The surface that this binder covered lay on a BolA-like protein from Selaginella moellendorffii. It consisted of a helical face studded with aromatic side chains and lysines, with neighbouring strands and loops carrying several glutamates. The binder, a 74-residue minibinder, met it with its second and third helices.

The target sequence was: MASWSPSSVRCSPLPPKRLRHPVASVMERKIREKLGADNVVVKDAYGDGEYLSISVVASVFQGKSKIDRQKMVYKAVWDEVKYQEHVIEQIRMETPEEASGLEQTHL

The starting binder was: SEAEIIKRIRELIKMLMKSDDKRERKRIIKAIQKILKEMVEKAEDEGSAEFEELEDQLFNAHFEINMILINDDD

Modelled complex:
């Protein structure tokens, strides 16, 4: 009935995973560098690193259609996407003015 | 052949556009992306002047299939 064992064997069955998807950090950096983005967040939608959500605030989006904005972001991360099977599940693309709620008319 | 591969990608895209199941759509997208990745790697290995034009076409195809998923949430 003694549950104590003097043999102090350290069992480390599973180290905590601190990988927050290194590709997400690379994508954030590349988007920031290539688009001059003010704010970039790449999230792992399901915690498995295969489905990503991207939010970008950049002034270069001004005057661009939604499709053009999507293409600019996708092109910035093309190197990461073409060699690994990452699916981008969501892209949010705003100018700084749009992200701050736009210039609202005071009523 | 390349023509056959491109035809199969287009057929997979048509299946994707008909699918309403989100998990099936993701699976189809991954299958298409795998084919495109292999074509990019093959074109890079050949190192031809045609590689840049082929990569641009592959980029556009890859982009279009991923945007189907993104825009479906609208």
């Amino acid at each position: 009935m003694a549950s104590w064992s003097p043999s102090s064997v350290r069992c480390s069955p599973l180290p905590p995973k601190r990988l927050r998807h290194p590709v997400a950090s690379v994508m954030e950096r590349k988007i920031r560098e290539k688009l001059g983005a003010d704010n970039v967040v790449v999230k792992d939608a399901y915690g498995d690193g295969e489905y990503l959500s991207i939010s970008v605030v950049a002034s270069v989006f001004q005057g661009k259609s939604k499709i053009d904005r999507q293409k600019m972001v996708y092109k910035a991360v093309w190197d990461e996407v073409k060699y690994q099977e990452h699916v981008i599940e969501q892209i949010r693309m705003e100018t700084p003015e749009e992200a701050s709620g736009l210039e609202q008319t005071h009523l | 052949s390349e023509a056959e591969i491109i035809k199969r990608i287009r057929e997979l895209i048509k299946m994707l556009m008909k699918s309403d199941d989100k998990r099936e759509r993701k699976r189809i997208i991954k299958a298409i992306q795998k084919i495109l990745k292999e074509m990019v790697e093959k074109a890079e290995d050949e190192g031809s002047a045609e590689f840049e034009e082929l990569e641009d076409q592959l980029f556009n195809a890859h982009f279009e299939i991923n945007m189907i998923l993104i825009n479906d949430d609208d």

All the structures and binding effects here were computed, and only experiments could confirm them. Each round edited the template, meaning the best design so far, and was compared with it.

Round one changed K to F at position 26, K to W at position 37 and M to S at position 67. Predicted affinity for the target fell. In the template, binder K26 had a hydrogen bond to target Y46, packing against Y51 and a salt bridge to E89. Binder K37 rested on target Y83, and binder M67 on target Q70 and Y74. Phenylalanine cannot make lysine's polar links, which may have mattered, but the variant could not be placed reliably, so its contacts were unknown.

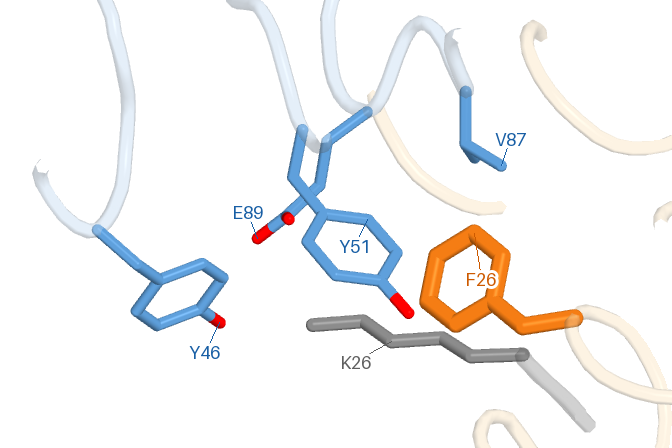
K to F at position 26, laid onto the earlier pose near target Y46, Y51 and E89, with the old side chain gray, the new one orange and target residues blue. Here and below, any dashes link polar atoms that lie close in one sampled model; some don't hold up in repeat predictions, and the text doesn't count them.

Round two changed K to E at position 37 and E to S at position 44. The variant was annotated as lowering predicted affinity. Both second-helix residues had touched target Y83, with E44 hydrogen bonding to it. Serine was perhaps too short to keep that bond, though again the binding arrangement was uncertain.

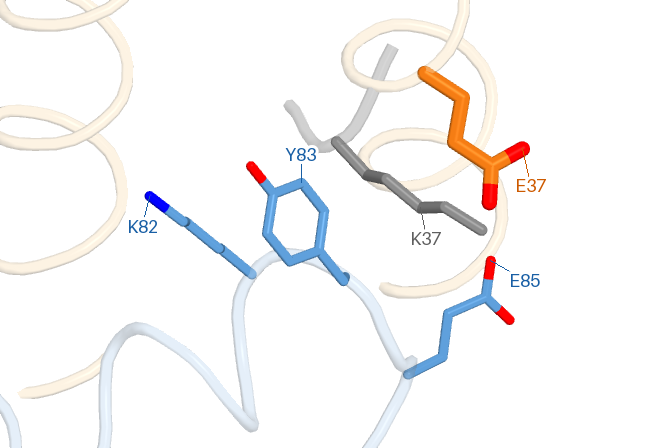
K to E at position 37, laid onto the earlier pose near target K82, Y83 and E85.

Round three, F to Y at position 59 and H to F at position 62, was flagged for a large predicted affinity loss. On the third helix, binder F59 had lain against target K71, Y74, K75 and W78, while binder H62 hydrogen bonded to Y74 and touched W78 and V81. No dependable complex emerged. An added hydroxyl may have crowded the first site, and phenylalanine could not offer the hydrogen bond at the second.

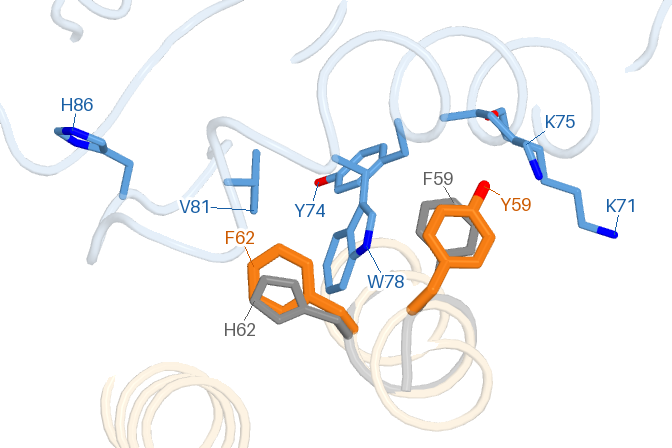
F to Y at position 59 and H to F at position 62, with target K71, Y74, K75, W78 and V81.

Round four changed K to L at position 37, L to V at position 58 and D to N at position 74. The computed verdict was beneficial, and this became the template. Binder L37 left target Y83 for W78 and K82, and binder V58 settled against W78, which the leucine had only grazed. Two nonpolar side chains on an indole ring were a plausible source of the gain, though no edit was tested alone. Binder position 74 gave up its salt bridge to target K66. Elsewhere, binder N60 gained a hydrogen bond to target K71, a few packing contacts lapsed, and binder D73 came near the like charge of target E89.

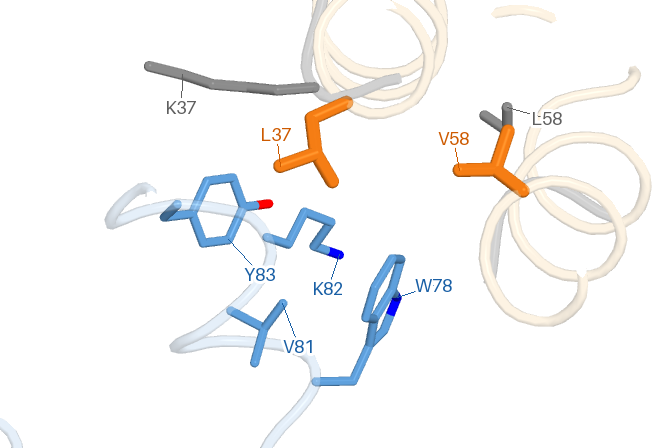
K to L at position 37 and L to V at position 58, with target W78, V81, K82 and Y83.

Round five tried N to G at position 66 and I to L at position 70. The prediction was a loss. Binder N66 had touched target Y74 and I88 and hydrogen bonded to the I88 backbone; glycine held no lasting contact. Binder I70 had fitted against target E89, Q90 and I91, whereas leucine only brushed I88 and E89. Binder K26 also lost its partners, suggesting that this end of the interface had loosened.

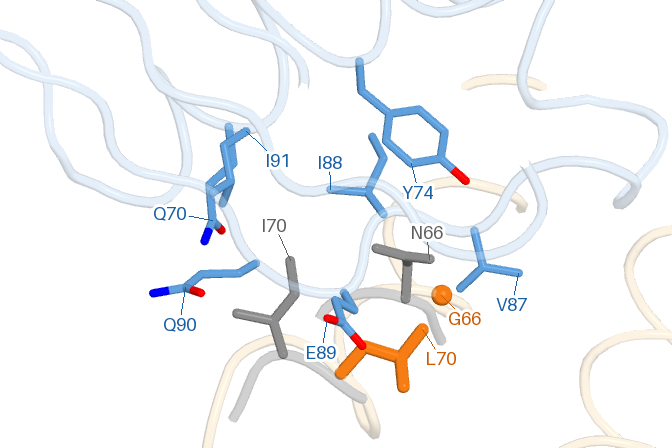
N to G at position 66 and I to L at position 70, with target Y74, I88, E89, Q90 and I91.

With round six, K to R at position 34 and H to I at position 62, modelled affinity dropped. Binder R34 formed a salt bridge with target E85, which lysine had hardly reached. Binder I62 kept target W78 but lost both the packing and the hydrogen bond with Y74. That loss likely outweighed the new charge pair.

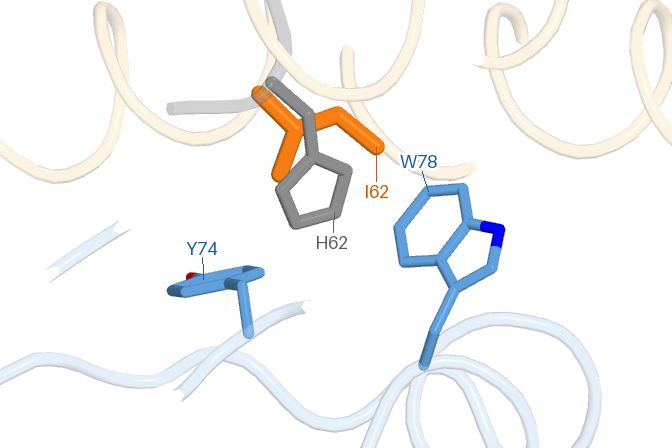
H to I at position 62, with the old binder laid onto the new pose beside target Y74 and W78.

Round seven changed K to R at position 26, H to Y at position 62 and I to L at position 70. It was marked as sharply lowering predicted affinity. These binder sites had held target E89, Y74 and I91, among others, and the variant had no trustworthy placement. Tyrosine can hydrogen bond but is longer than histidine, so size may have mattered at 62, though three edits shared the result.

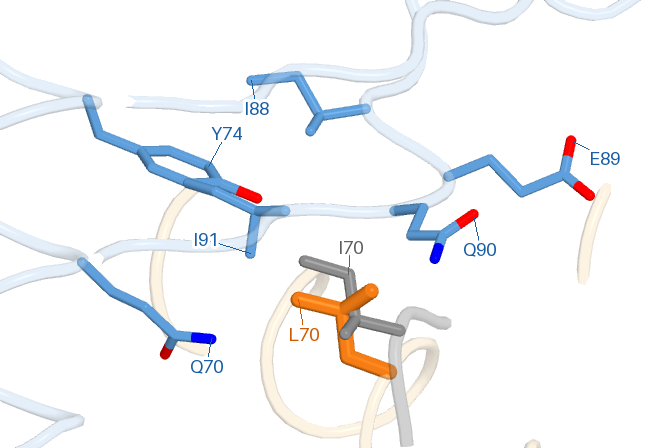
I to L at position 70, with target I88, E89, Q90 and I91.

Round eight, L to Q at position 37 and F to Q at position 59, drew a flag for a predicted affinity loss. Binder Q37 moved from target W78 and K82 to Y83. Binder Q59 kept target K75 and W78 but lost K71 and Y74, and binder N60 lost its bond to K71. Flexible polar amides seemed poor substitutes for nonpolar groups on this aromatic surface.

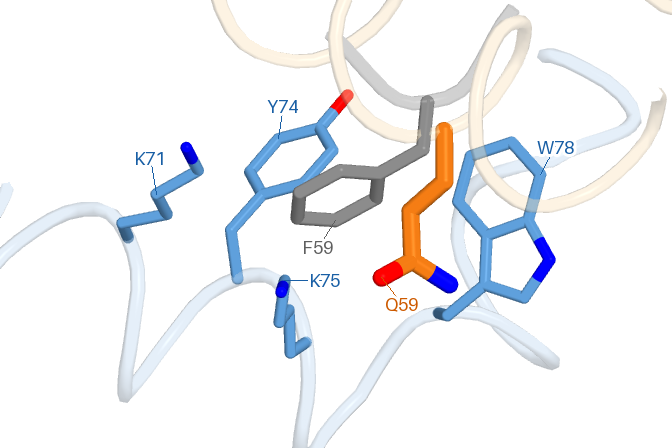
F to Q at position 59, with target K71, Y74, K75 and W78.

Round nine changed Q to N at position 33 and E to S at position 44, and the computed verdict was detrimental. Binder position 33, previously peripheral, gained packing and a backbone hydrogen bond with target Q84. However, binder S44 lost the bond to target Y83, and binder L37 slid from W78 toward Y83. The new contact apparently did not repay these losses.

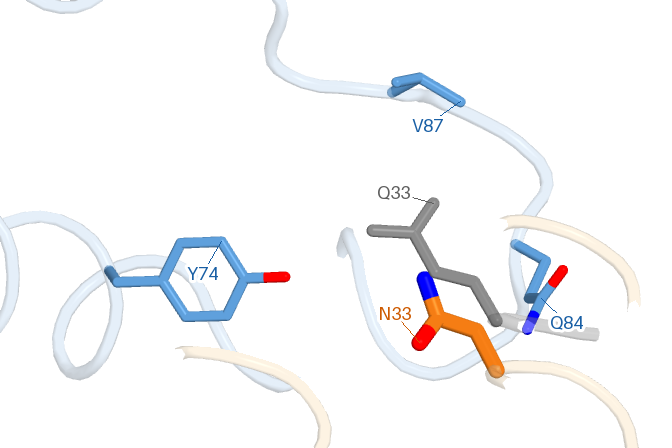
Q to N at position 33, with target Y74, Q84 and V87.

Round ten tried E to R at position 44 and F to L at position 59. The model returned a loss. Binder R44 found no stable partner in place of target Y83. Binder L59, like glutamine before it, reached only target K75 and W78, suggesting that spanning all four neighbours took a broad ring as well as nonpolar character. Binder K26 also lost its salt bridge to target E89.

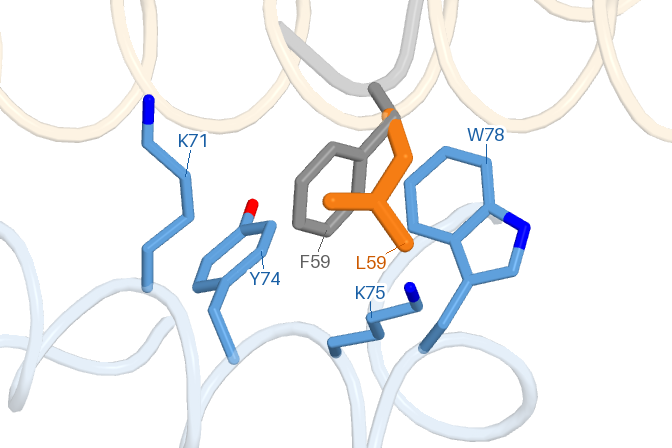
F to L at position 59, with target K71, Y74, K75 and W78.

After round eleven, L to A at position 37 and L to Q at position 69, expected affinity declined. Binder A37 touched target Y83 instead of W78 and K82, and binder Q69 only skimmed target V87, where leucine had packed. Binder E44 gained a salt bridge to target K82, but binder K26 lost its own to E89. Giving up two nonpolar contacts probably shifted the fit.

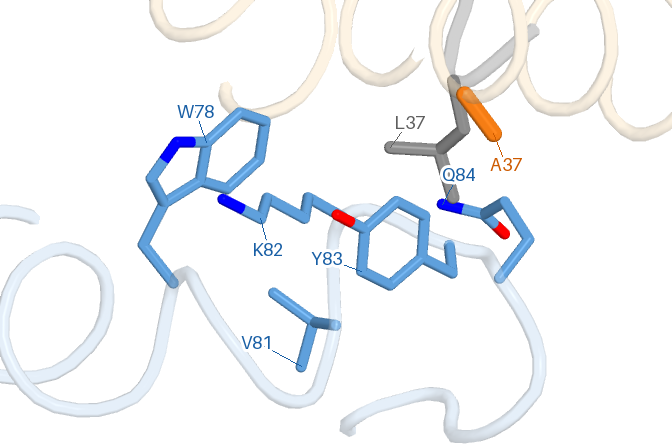
L to A at position 37, with target W78, K82 and Y83.

Round twelve changed K to R at position 34 and D to Q at position 73. It was annotated as enhancing predicted affinity and became the template. Binder R34 again paired with target E85, this time with H62 intact. Neutral Q73 on the binder only brushed target Y46 and E89, but it removed a negative charge from beside E89. Either electrostatic change could have helped, and the gain came even though binder K26 lost its hydrogen bond to target Y46.

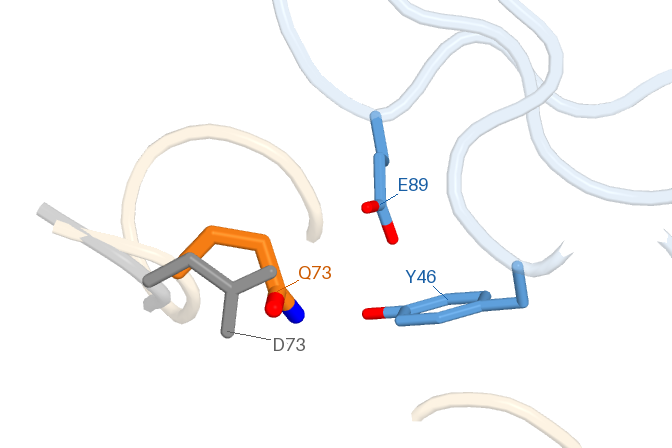
D to Q at position 73, with target Y46 and E89.

Round thirteen, V to S at position 58 and L to M at position 69, was flagged for a steep predicted loss of affinity. Binder V58 had rested on target W78, and binder L69 on target V87 and E89. Serine offers little nonpolar surface and methionine is more flexible than leucine, but without a credible model of the complex these remained guesses at the cause.

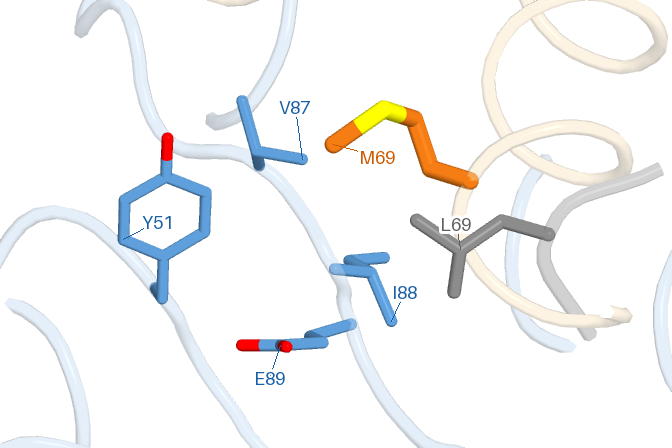
L to M at position 69, with target Y51, V87, I88 and E89.

Round fourteen changed H to L at position 62 and N to G at position 66. The computed verdict was strongly detrimental. The edits removed the binder side chains that hydrogen bonded to target Y74 and the I88 backbone, and the binder's position became unresolved. Those bonds may have helped hold the third helix in register.

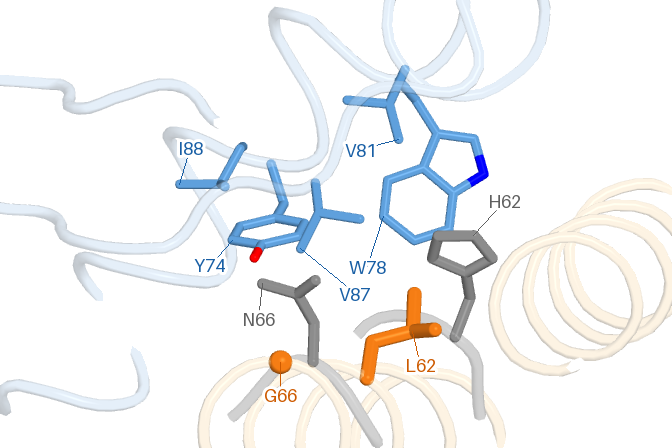
H to L at position 62 and N to G at position 66, with target Y74, W78 and I88.

Round fifteen tried K to A at position 26, F to Y at position 63 and Q to A at position 73. The prediction was a large loss. Binder A26 still touched target Y51 but lost the salt bridge to E89, which binder K22 took up. Binder Y63 kept its packing on target Q70, K71 and Y74 and added a hydrogen bond to Q70. Binder A73 lost touch with the target, and binder F59 lost target K71. These modest changes did not readily explain so large a drop.

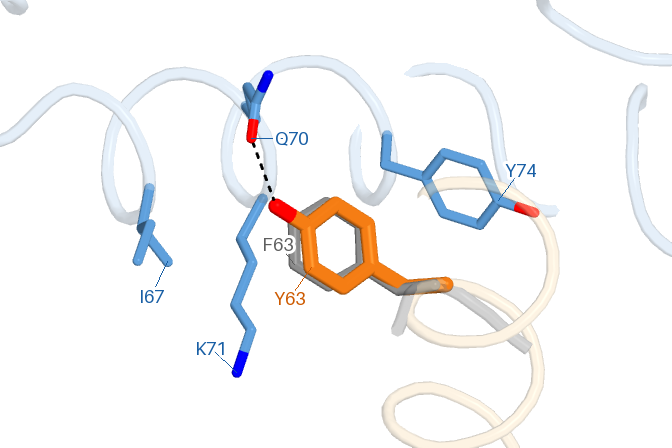
F to Y at position 63, with target I67, Q70, K71 and Y74.

With round sixteen, E to D at position 55 and M to V at position 67, predicted affinity rose, and both edits were kept. Binder D55 preserved the hydrogen bond to target W78 and the salt bridge to K82. Binder V67 packed against target I67, whereas methionine had touched Q70. A shorter acid may have made the same bonds with less lost flexibility, and valine gained a nonpolar partner, but their contributions were not separated.

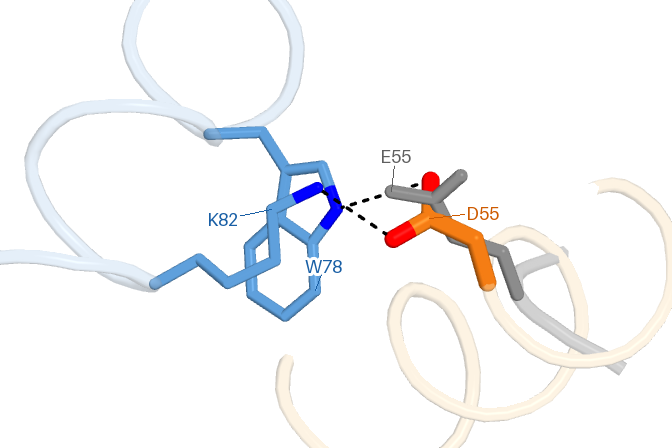
E to D at position 55, with target W78 and K82.

That variant was the best overall, with a confidently modelled interface and a predicted standing far above the start. It carried the edits of rounds four, twelve and sixteen.

Its sequence was: SEAEIIKRIRELIKMLMKSDDKRERKRIIKAIQRILLEMVEKAEDEGSAEFEELDDQVFNAHFEINVILINDQN

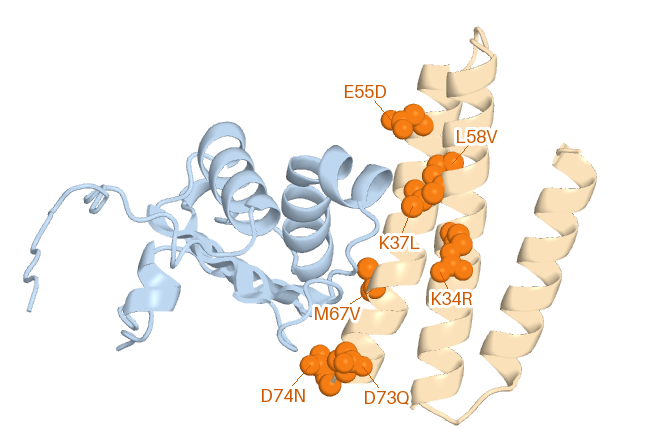
The final complex, with the target pale blue, the binder pale orange and side chains that differ from the start as orange spheres.

So what did this target want? Edits always came in groups, which made each preference an inference. The predictions favored nonpolar cover around target Y74 and W78, supplied by phenylalanines at binder positions 59 and 63, leucine at 37 and valine at 58. They favored histidine at binder 62 to bond with target Y74, and asparagine at binder 66 to bond with the target I88 backbone. Further along, binder V67, L69 and I70 provided branched packing against target I67, E89 and I91.

Around that core, the predictions favored matched polar partners: a short acid at binder 55 for target W78 and K82, glutamate at binder 44 for target Y83, and lysine at binder 26 with neutral glutamine at 73 for target E89. Arginine at binder 34 was retained, though its bridge to target E85 was not among the final contacts. The predictions argued against replacing binder F59, H62 or N66, putting small or polar residues at binder 37 and 58, leaving an acid beside target E89, or trading a central contact for a new one at the rim.